Target, an HTH marR-type domain-containing protein from Lactobacillales, possibly one domain of the full protein: MDDIQLFRILGSISRKATTEMNGLVRDLGLDNNLFLYLLRIAENEGLNQVDLSNLLQIDKTTLSRGLKKLEILGYIEKRTGSENKKYKQLFTTIKGSEVANVVANLERDYVNSSLKELNQADKVKLAKILSNIS
Starting binder, a nanobody of 117 residues, numbered sequentially rather than by an antibody scheme: QVQLQESGGGLVQAGGSLRLSCAASGSINSNFLWGWYRQAPGKQRELVAVIYGDDTYEADSVKGRFTISRDNAKNTVYLQMDSLRPEDTAVYYCNARDVLEALQRYWGQGTQVTVSS

In silico complex, binder last:
């Protein structure tokens, strides 16, 4: 197996996980990777859009479109901060927090099942290897 | 495979209550996403509520009136419907999806709920 094929395996694993998760959350309106944005906001309430763009490693325009959809769905709200009025802070609504709990548990169980054939020693080795190239 | 059977529908006056049940049989495990959906005549099927583990979500149109729950010992999912309105009239469907095979959806045959004014 050459280095190009190895990298393609990593990409395939990521794409399969995203495809399955988008399928699970579609009826919640969280497909097209919107579930990723909601989960990061729920984990990091109060971050602004610039901070979130950096955290997610996506361009600001793509994030802005996704945030608008989440706001229309009633899952998030934006608040003006007293310190940085240029960028609003992001929070989940009560509705958004409830749906985020469902989605977070789905993600956890998908990941646990996907890794079930790896023992702890293998996971530690894999994490070290991936950290050297991330 | 998973088979789902809904029950508990019927005719009720506005302001009344019903409890729908969805009995599951077959290859059941703890990693199923359960949902209630409804379809009124001439409308698309819409999500009413989901439950995964202990976490639930109810759609805005039913929030505060409907409650999804489950009994793992009986492999049964419930929809408690309170303060019913004529616009809740629909066929109600139970749905299940294995988290690992999310494209495979299992549906019941549906139960009719009719709310008269």
């Amino acid at each position: 197996m050459d280095d190009i094929q190895l990298f393609r395996i990593l990409g395939s694993i990521s794409r399969k996980a995203t495809t399955e998760m988008n399928g699970l959350v579609r009826d919640l309106g969280l497909d097209n990777n919107l579930f990723l944005y909601l989960l990061r906001i729920a984990e990091n309430e109060g971050l602004n859009q610039v901070d979130l763009s950096n955290l997610l490693q996506i361009d600001k325009t793509t994030l802005s479109r996704g945030l608008k959809k989440l706001e229309i769905l009633g899952y998030i709200e934006k608040r003006t901060g007293s310190e940085n009025k240029k960028y609003k802070q992001l929070f989940t609504t009560i509705k958004g927090s409830e749906v985020a709990n469902v989605v977070a548990n789905l993600e956890r169980d998908y990941v646990n099942s996907s890794l079930k054939e790896l023992n702890q020693a293998d996971k530690v080795k894999l994490a070290k290897i991936l950290s050297n190239i991330s | 495979q998973v088979q789902l059977q809904e029950s508990g529908g019927g005719l009720v006056q506005a302001g009344g209550s019903l409890r729908l049940s969805c009995a599951a049989s077959g290859s059941i495990n703890s990693n199923f996403l359960w949902g209630w959906y409804r379809q009124a005549p001439g409308k698309q099927r819409e999500l009413v509520a989901v439950i995964y583990g202990d976490d639930t979500y109810e759609a805005d149109s039913v929030k505060g009136r409907f409650t999804i729950s489950r009994d793992n010992a009986k492999n049964t999912v419930y929809l408690q419907m309170d303060s019913l309105r004529p616009e809740d009239t629909a066929v109600y469907y139970c749905n299940a999806r294995d988290v690992l095979e999310a494209l495979q959806r299992y549906w019941g045959q549906g139960t009719q709920v009719t709310v008269s004014s």

Proteins of the MarR family are typically DNA-binding regulators of transcription. The modelled site on this one was almost entirely helical. One part comprised Glu20, Gly23, Leu24, Arg26, Asp27 and Leu28; the other ran from Lys95 through Glu98, Val99, Asn101, Val102, Asn105, Leu106, Asp109 and Tyr110 to Ser113. Tyr75 contributed from a loop. The site therefore offered greasy patches around Leu24, Leu28, Val99 and Leu106, bordered by charged residues of both signs.

All structures and outcomes described here were computed, and no effect on binding has been tested at the bench.

In the starting model, three binder loops and part of the framework met this surface. From the framework, Tyr37 hydrogen-bonded to target Asp27, Asp60 formed a salt bridge with Lys95, and Lys63 formed one with Glu98. Each trial below was compared with the working design, meaning the best found up to that point.

Trial 1 combined two CDR2 substitutions, T56K and Y57R. Thr56 had made only marginal contact with target Glu98 and Val102, whereas Tyr57 lay against Leu28, Lys95 and Val99. The double variant was far inferior by the score, and the working design stood. The model gave no trustworthy placement for either new side chain. Arg57 may have suffered from bringing positive charge towards Lys95, but the pair was not separated.

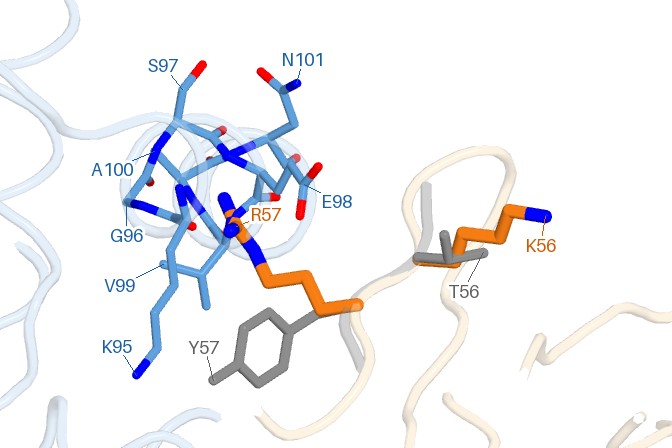
Close-up of Y57R and T56K laid onto the earlier design's pose, with the old side chains gray, the new ones orange and target residues, including Lys95, Glu98 and Val99, blue. Here and below, any dashes link polar atoms that lie close in one sampled model; the text counts only contacts that most of the models share.

Trial 2 tested L33Y in CDR1, where Leu33 had rested on target Leu106. By the score, the variant was neither superior nor inferior to any meaningful degree, and Leu33 was retained. Tyr33 kept the contact with Leu106 and added one with Leu24. An aromatic ring can cover such nonpolar residues, which may be why the change was tolerated.

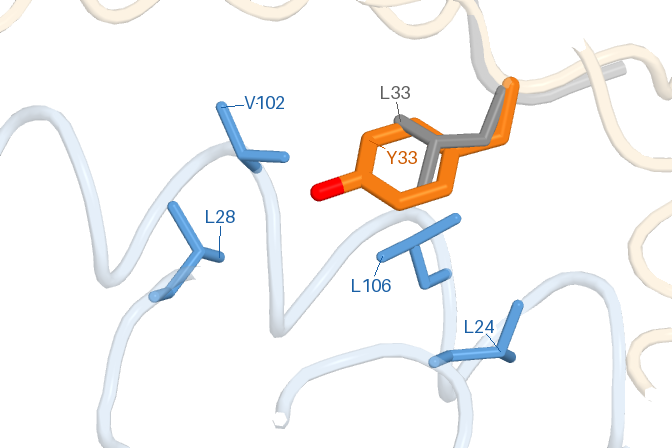
Close-up of L33Y with target residues Leu24, Leu28, Val102 and Leu106.

In trial 3, V50I in CDR2 was paired with V99M in CDR3. Val50 had lain at the edge of contact with Leu28 and Val102, while Val99 had touched Tyr110. The score placed the pair far below the working design, which was left unchanged. Yet Ile50 now contacted Leu28, Met99 reached Leu24, Asp109 and Tyr110, and the binder's Ala102 gained contact with Glu20. These added contacts do not explain the result.

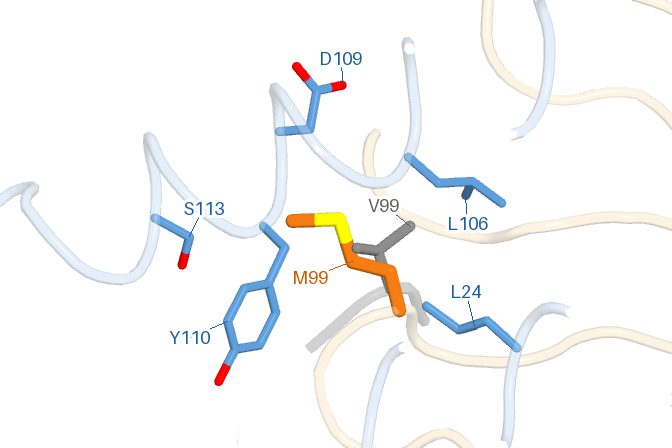
Close-up of V99M with target residues Leu24, Leu106, Asp109, Tyr110 and Ser113.

Trial 4 returned to position 56 with T56Y alone, again replacing a threonine that only grazed Glu98 and Val102. The score was essentially level with that of the working design, and threonine was kept. Tyr56 made the same slight contacts, although Leu100 elsewhere in the binder gained contact with Tyr110. A side chain so peripheral probably had little influence.

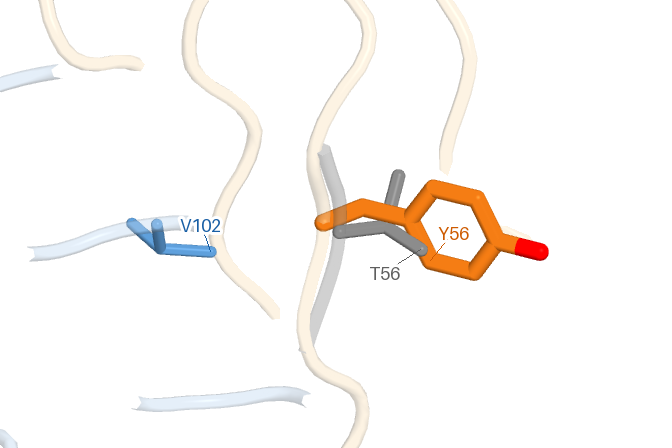
Close-up of T56Y with target residue Val102.

Trial 5 joined D55R in CDR2 to R97L in CDR3. Asp55 had touched Asn101 and Val102 and hydrogen-bonded to Asn105; the side chain of Arg97 had hydrogen-bonded to the backbone of Gly23. The outcome was far inferior by the score, so neither substitution was carried forward. No reliable pose was available for the new residues. Leucine cannot make the side-chain hydrogen bond that arginine had supplied, a plausible contribution to the loss, though D55R may have contributed too.

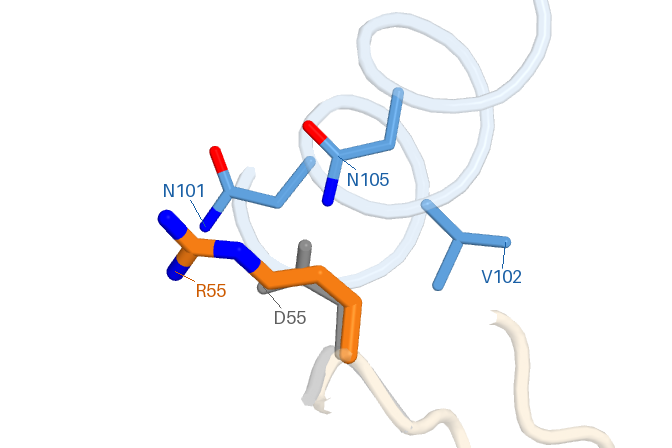
Close-up of D55R with target residues Asn101, Val102 and Asn105.

Trial 6 introduced T56E in CDR2 and L100F in CDR3. Thr56 was still marginal, near Glu98 and Val102, and Leu100 had contacted Ser113. This pair proved inferior by the score, if less severely than some earlier ones, and the working design was unaltered. Glu56 remained at the margin, while Phe100 kept Ser113 and added Asp109. Placing a negative charge near Glu98 may have been unfavorable, but the effect of L100F cannot be separated from it.

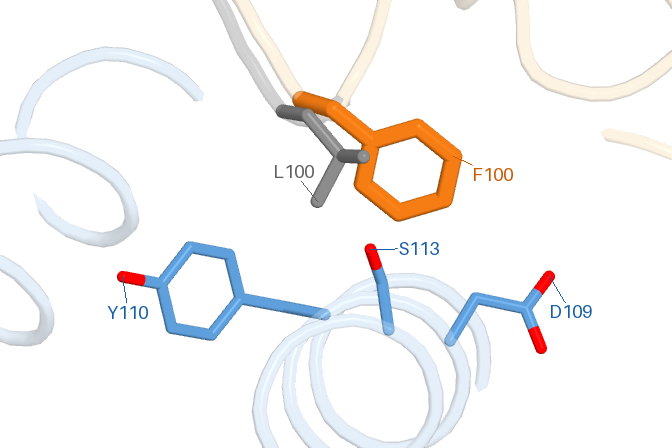
Close-up of L100F with target residues Asp109, Tyr110 and Ser113.

Trial 7 brought D55R together with R105P in CDR3. Asp55 had its contacts with Asn101, Val102 and Asn105, and Arg105 had formed a salt bridge with target Asp27. Again the score was far inferior, and both original residues remained. Neither replacement was placed with confidence. Arginine is much larger than aspartate and may have fitted poorly at position 55, but the trial does not isolate it from the proline.

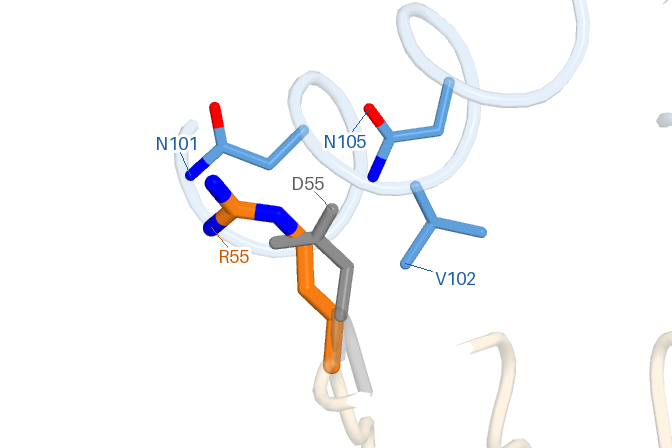
Close-up of D55R with target residues Asn101, Val102 and Asn105.

Trial 8 changed two CDR2 tyrosines through Y52R and Y57F. Tyr52 had contacted Asn105, Leu106 and Asp109, with a hydrogen bond to Asp109; Tyr57 had covered Leu28, Lys95 and Val99. The score ranked the variant far below the working design, which kept both tyrosines. The new side chains had no dependable pose. Loss of the aromatic ring at position 52 may have mattered, since arginine's charge should in principle have suited Asp109. The share due to Y57F remained unknown.

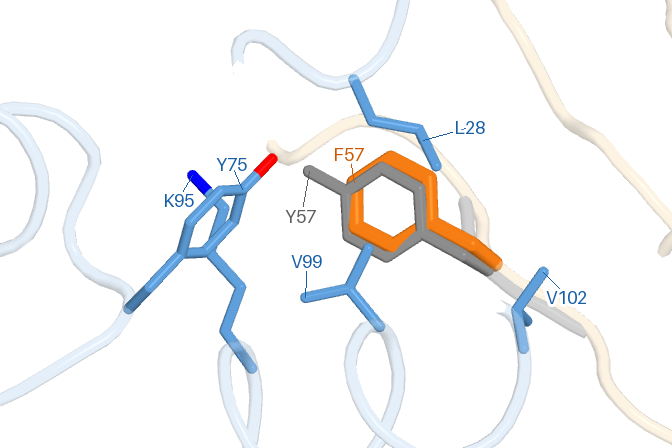
Close-up of Y57F laid onto the earlier design's pose, with target residues Leu28, Tyr75, Lys95, Val99 and Val102.

In trial 9 both substitutions fell in CDR3: R97I and R105N. Arg97 had held the Gly23 backbone through its side-chain hydrogen bond, and Arg105 had bridged to Asp27. The double variant was far inferior by the score and was set aside. Its interface could not be read with confidence. Isoleucine, being nonpolar, could not replace the hydrogen bond of Arg97, which may account for part of the loss.

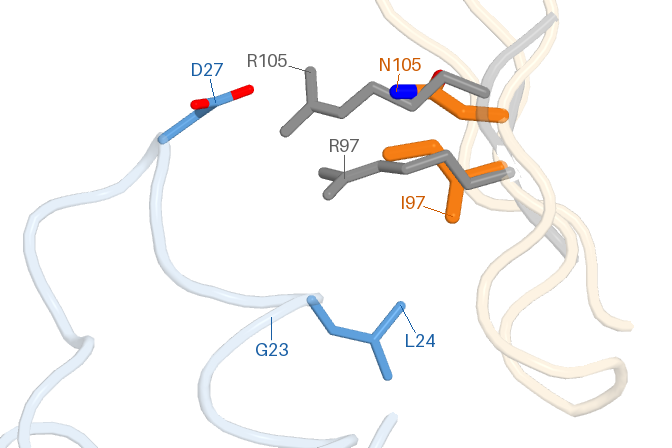
Close-up of R97I and R105N laid onto the earlier design's pose, with target residues Gly23, Leu24 and Asp27.

Trial 10 examined V50L by itself. Val50 had come only marginally close to Leu28 and Val102. The variant was inferior by the score, and valine stayed in place. Leu50 made fuller contact with Leu28, and Leu100 gained Tyr110, but the binder's Tyr57 lost its contact with Lys95. The larger side chain may have disturbed its neighbor's packing.

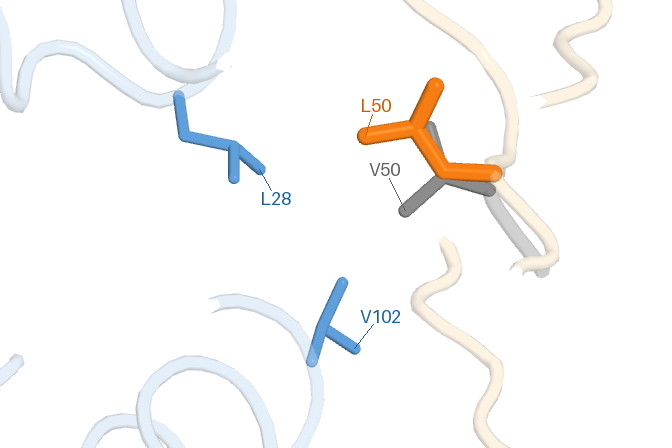
Close-up of V50L with target residues Leu28 and Val102.

Trial 11 paired D55S with A102P. Asp55 had contacted Asn101 and Val102 and hydrogen-bonded to Asn105, while Ala102, in CDR3, had touched Leu24. This combination was superior by the score, and both substitutions entered the working design. Ser55 preserved every listed contact of the aspartate, including the hydrogen bond; Pro102 kept Leu24 and added Glu20. Proline's larger nonpolar surface may have helped, but the two changes were not tested apart.

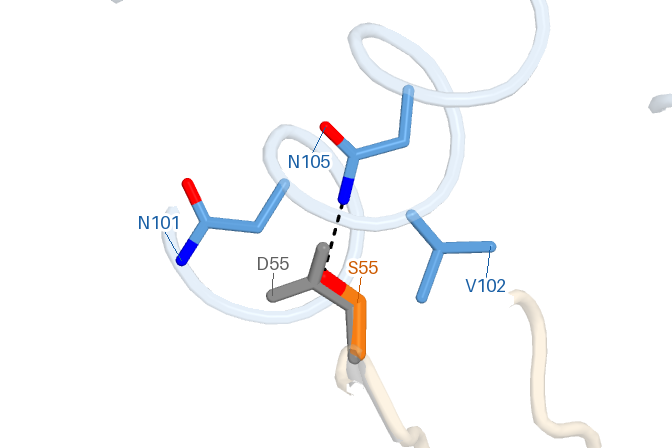
Close-up of D55S with target residues Asn101, Val102 and Asn105.

Trial 12 applied L33I to the updated working design, in which Leu33 still lay against Leu106. The single substitution was far inferior by the score, and leucine was retained. No confident placement was obtained for Ile33. Because the two residues are alike in size and polarity, simple chemistry does not account for so large a drop.

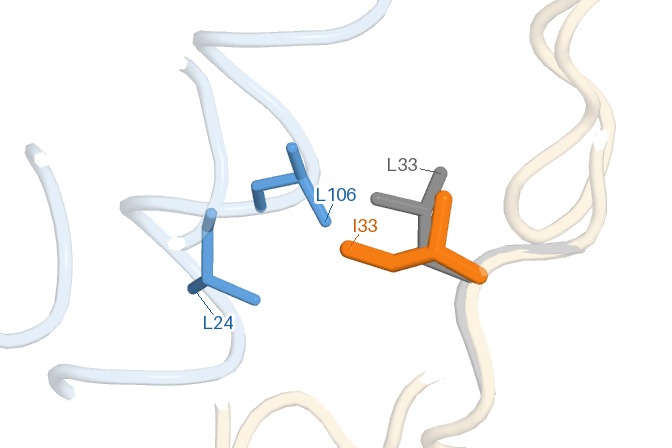
Close-up of L33I with target residues Leu24 and Leu106.

Trial 13 tested R105E alone, replacing the arginine that had formed a salt bridge with target Asp27. It was superior by the score, and Glu105 joined Ser55 and Pro102 in the working design. The new contact looked unfavorable, with glutamate's negative charge close to that of Asp27. The contacts thus leave the gain unexplained, and it would be unsafe to infer that this aspartate prefers an acidic partner.

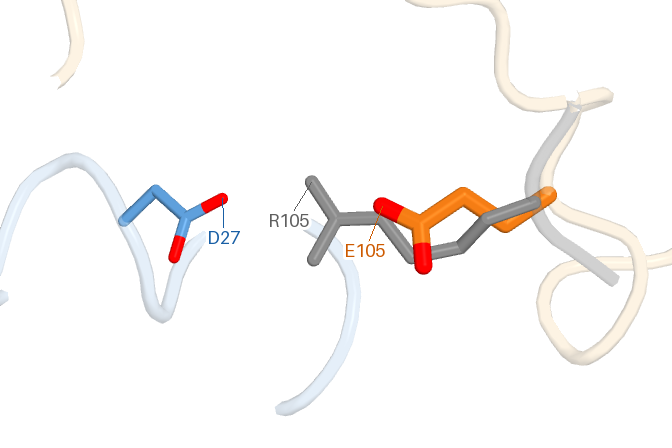
Close-up of R105E with target residue Asp27.

Trial 14 combined L33F with R97S. Leu33 had contacted Leu106; Arg97 had hydrogen-bonded to the Gly23 backbone and now also touched Leu24. By the score the pair was far inferior, leaving the working design as it was. Neither new residue had a reliable pose. Serine is much shorter than arginine and carries no charge, so it may not have replaced those interactions, though the phenylalanine cannot be excluded as a cause.

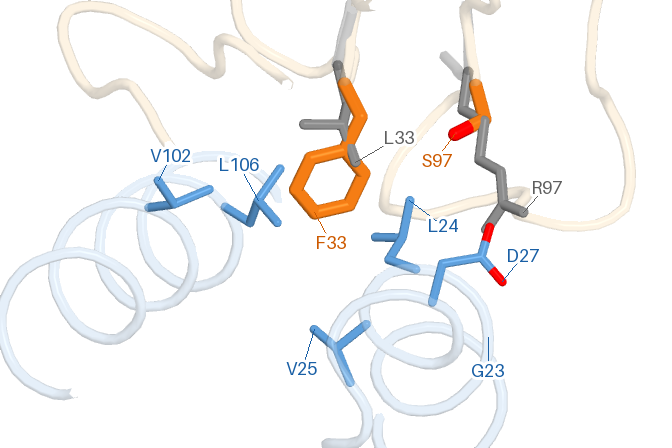
Close-up of L33F and R97S laid onto the earlier design's pose, with target residues Gly23, Leu24, Val25, Asp27, Val102 and Leu106.

Trial 15 joined N31K in CDR1 to Y57F in CDR2. Asn31 had only skirted Asp109, and Tyr57 had contacted Leu28, Lys95 and Val99. The variant was superior by the score, and both substitutions were carried forward. Lys31 formed a salt bridge with Asp109, while Phe57 kept all three partners and added Tyr75. Pro102 gained Tyr110, although Leu100 lost Ser113. The new pairing of opposite charges is a reasonable explanation, but the contribution of Phe57 was not isolated.

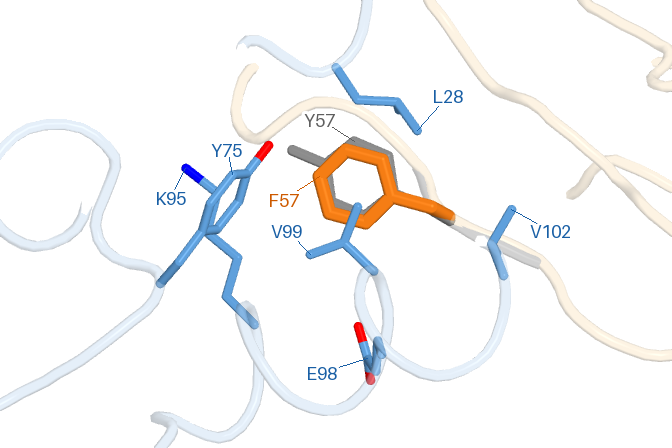
Close-up of Y57F with target residues Leu28, Tyr75, Lys95, Glu98, Val99 and Val102.

Trial 16 placed L33W alongside S55E. Leu33 had contacted Leu106, and Ser55 had touched Asn101 and Val102 while hydrogen-bonding to Asn105. The result was far inferior by the score, and the working design was kept. Trp33 reached both Leu28 and Leu106, but Glu55 lost the hydrogen bond to Asn105. Val99 exchanged Tyr110 for Leu106, and Pro102 also lost Tyr110. The bulk of tryptophan may have shifted the neighboring loop, though S55E could equally have contributed.

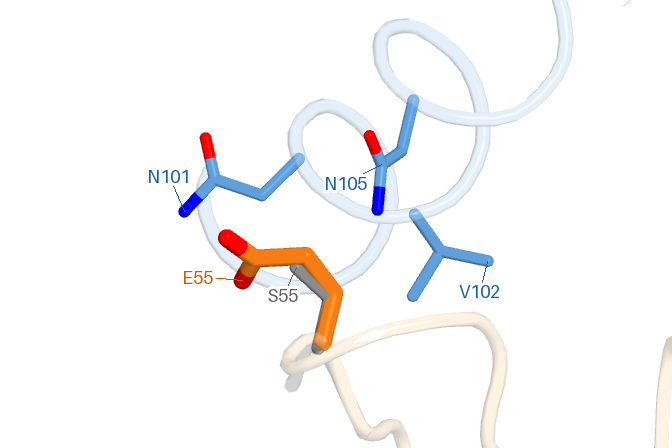
Close-up of S55E with target residues Asn101, Val102 and Asn105.

The best design overall was therefore the one reached in trial 15, carrying N31K, D55S, Y57F, A102P and R105E. It was far superior to the starting binder by the score, and its predicted interface was modelled with confidence.

Final design: QVQLQESGGGLVQAGGSLRLSCAASGSINSKFLWGWYRQAPGKQRELVAVIYGDSTFEADSVKGRFTISRDNAKNTVYLQMDSLRPEDTAVYYCNARDVLEPLQEYWGQGTQVTVSS

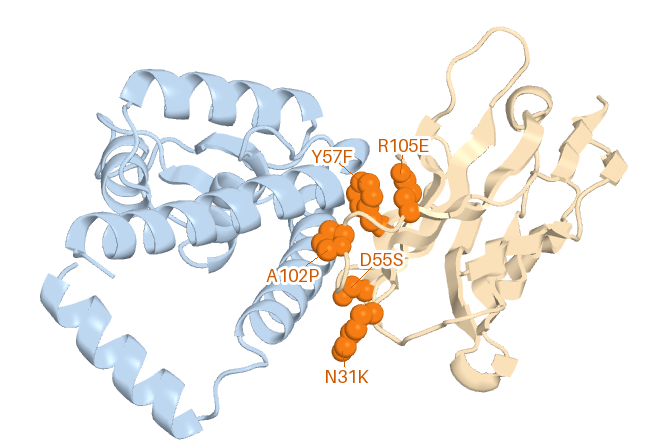
The whole final complex, with the target pale blue, the binder pale orange and the side chains that differ from the start shown as orange spheres.

Taken together, the predictions favored a binder that covered the greasy helical patches with well-fitted nonpolar or aromatic side chains and met the charged rim with opposite charges. At position 33, leucine against Leu106 was the safest choice: tyrosine was tolerated, isoleucine alone was far inferior, and phenylalanine and tryptophan appeared only in losing pairs. Position 50 favored valine over the larger leucine, and isoleucine fared badly in company with V99M. Position 57 suited an aromatic residue, with phenylalanine part of one superior pair and one far inferior pair.

Among the polar positions, Tyr52 was best left alone on present evidence, and position 55 favored a small residue able to hydrogen-bond to Asn105; arginine and glutamate there occurred only in losing pairs. Arg97 deserved particular protection. In the final model it contacted Leu24, hydrogen-bonded to the Gly23 backbone and formed a salt bridge with Asp27, despite lying near Arg26, and every pair that replaced it was far inferior. Lysine at position 31 offered a fitting partner for Asp109, and the framework's Asp60 and Lys63 supplied matching charges for Lys95 and Glu98.

Proline at position 102 was favored as part of a pair. Glutamate at position 105 was favored on its own, for reasons the contacts do not reveal. Position 56 appeared permissive towards tyrosine, but charged residues there came only in losing pairs. The predictions thus advise against enlarging side chains merely to gain contacts, and against giving up Arg97.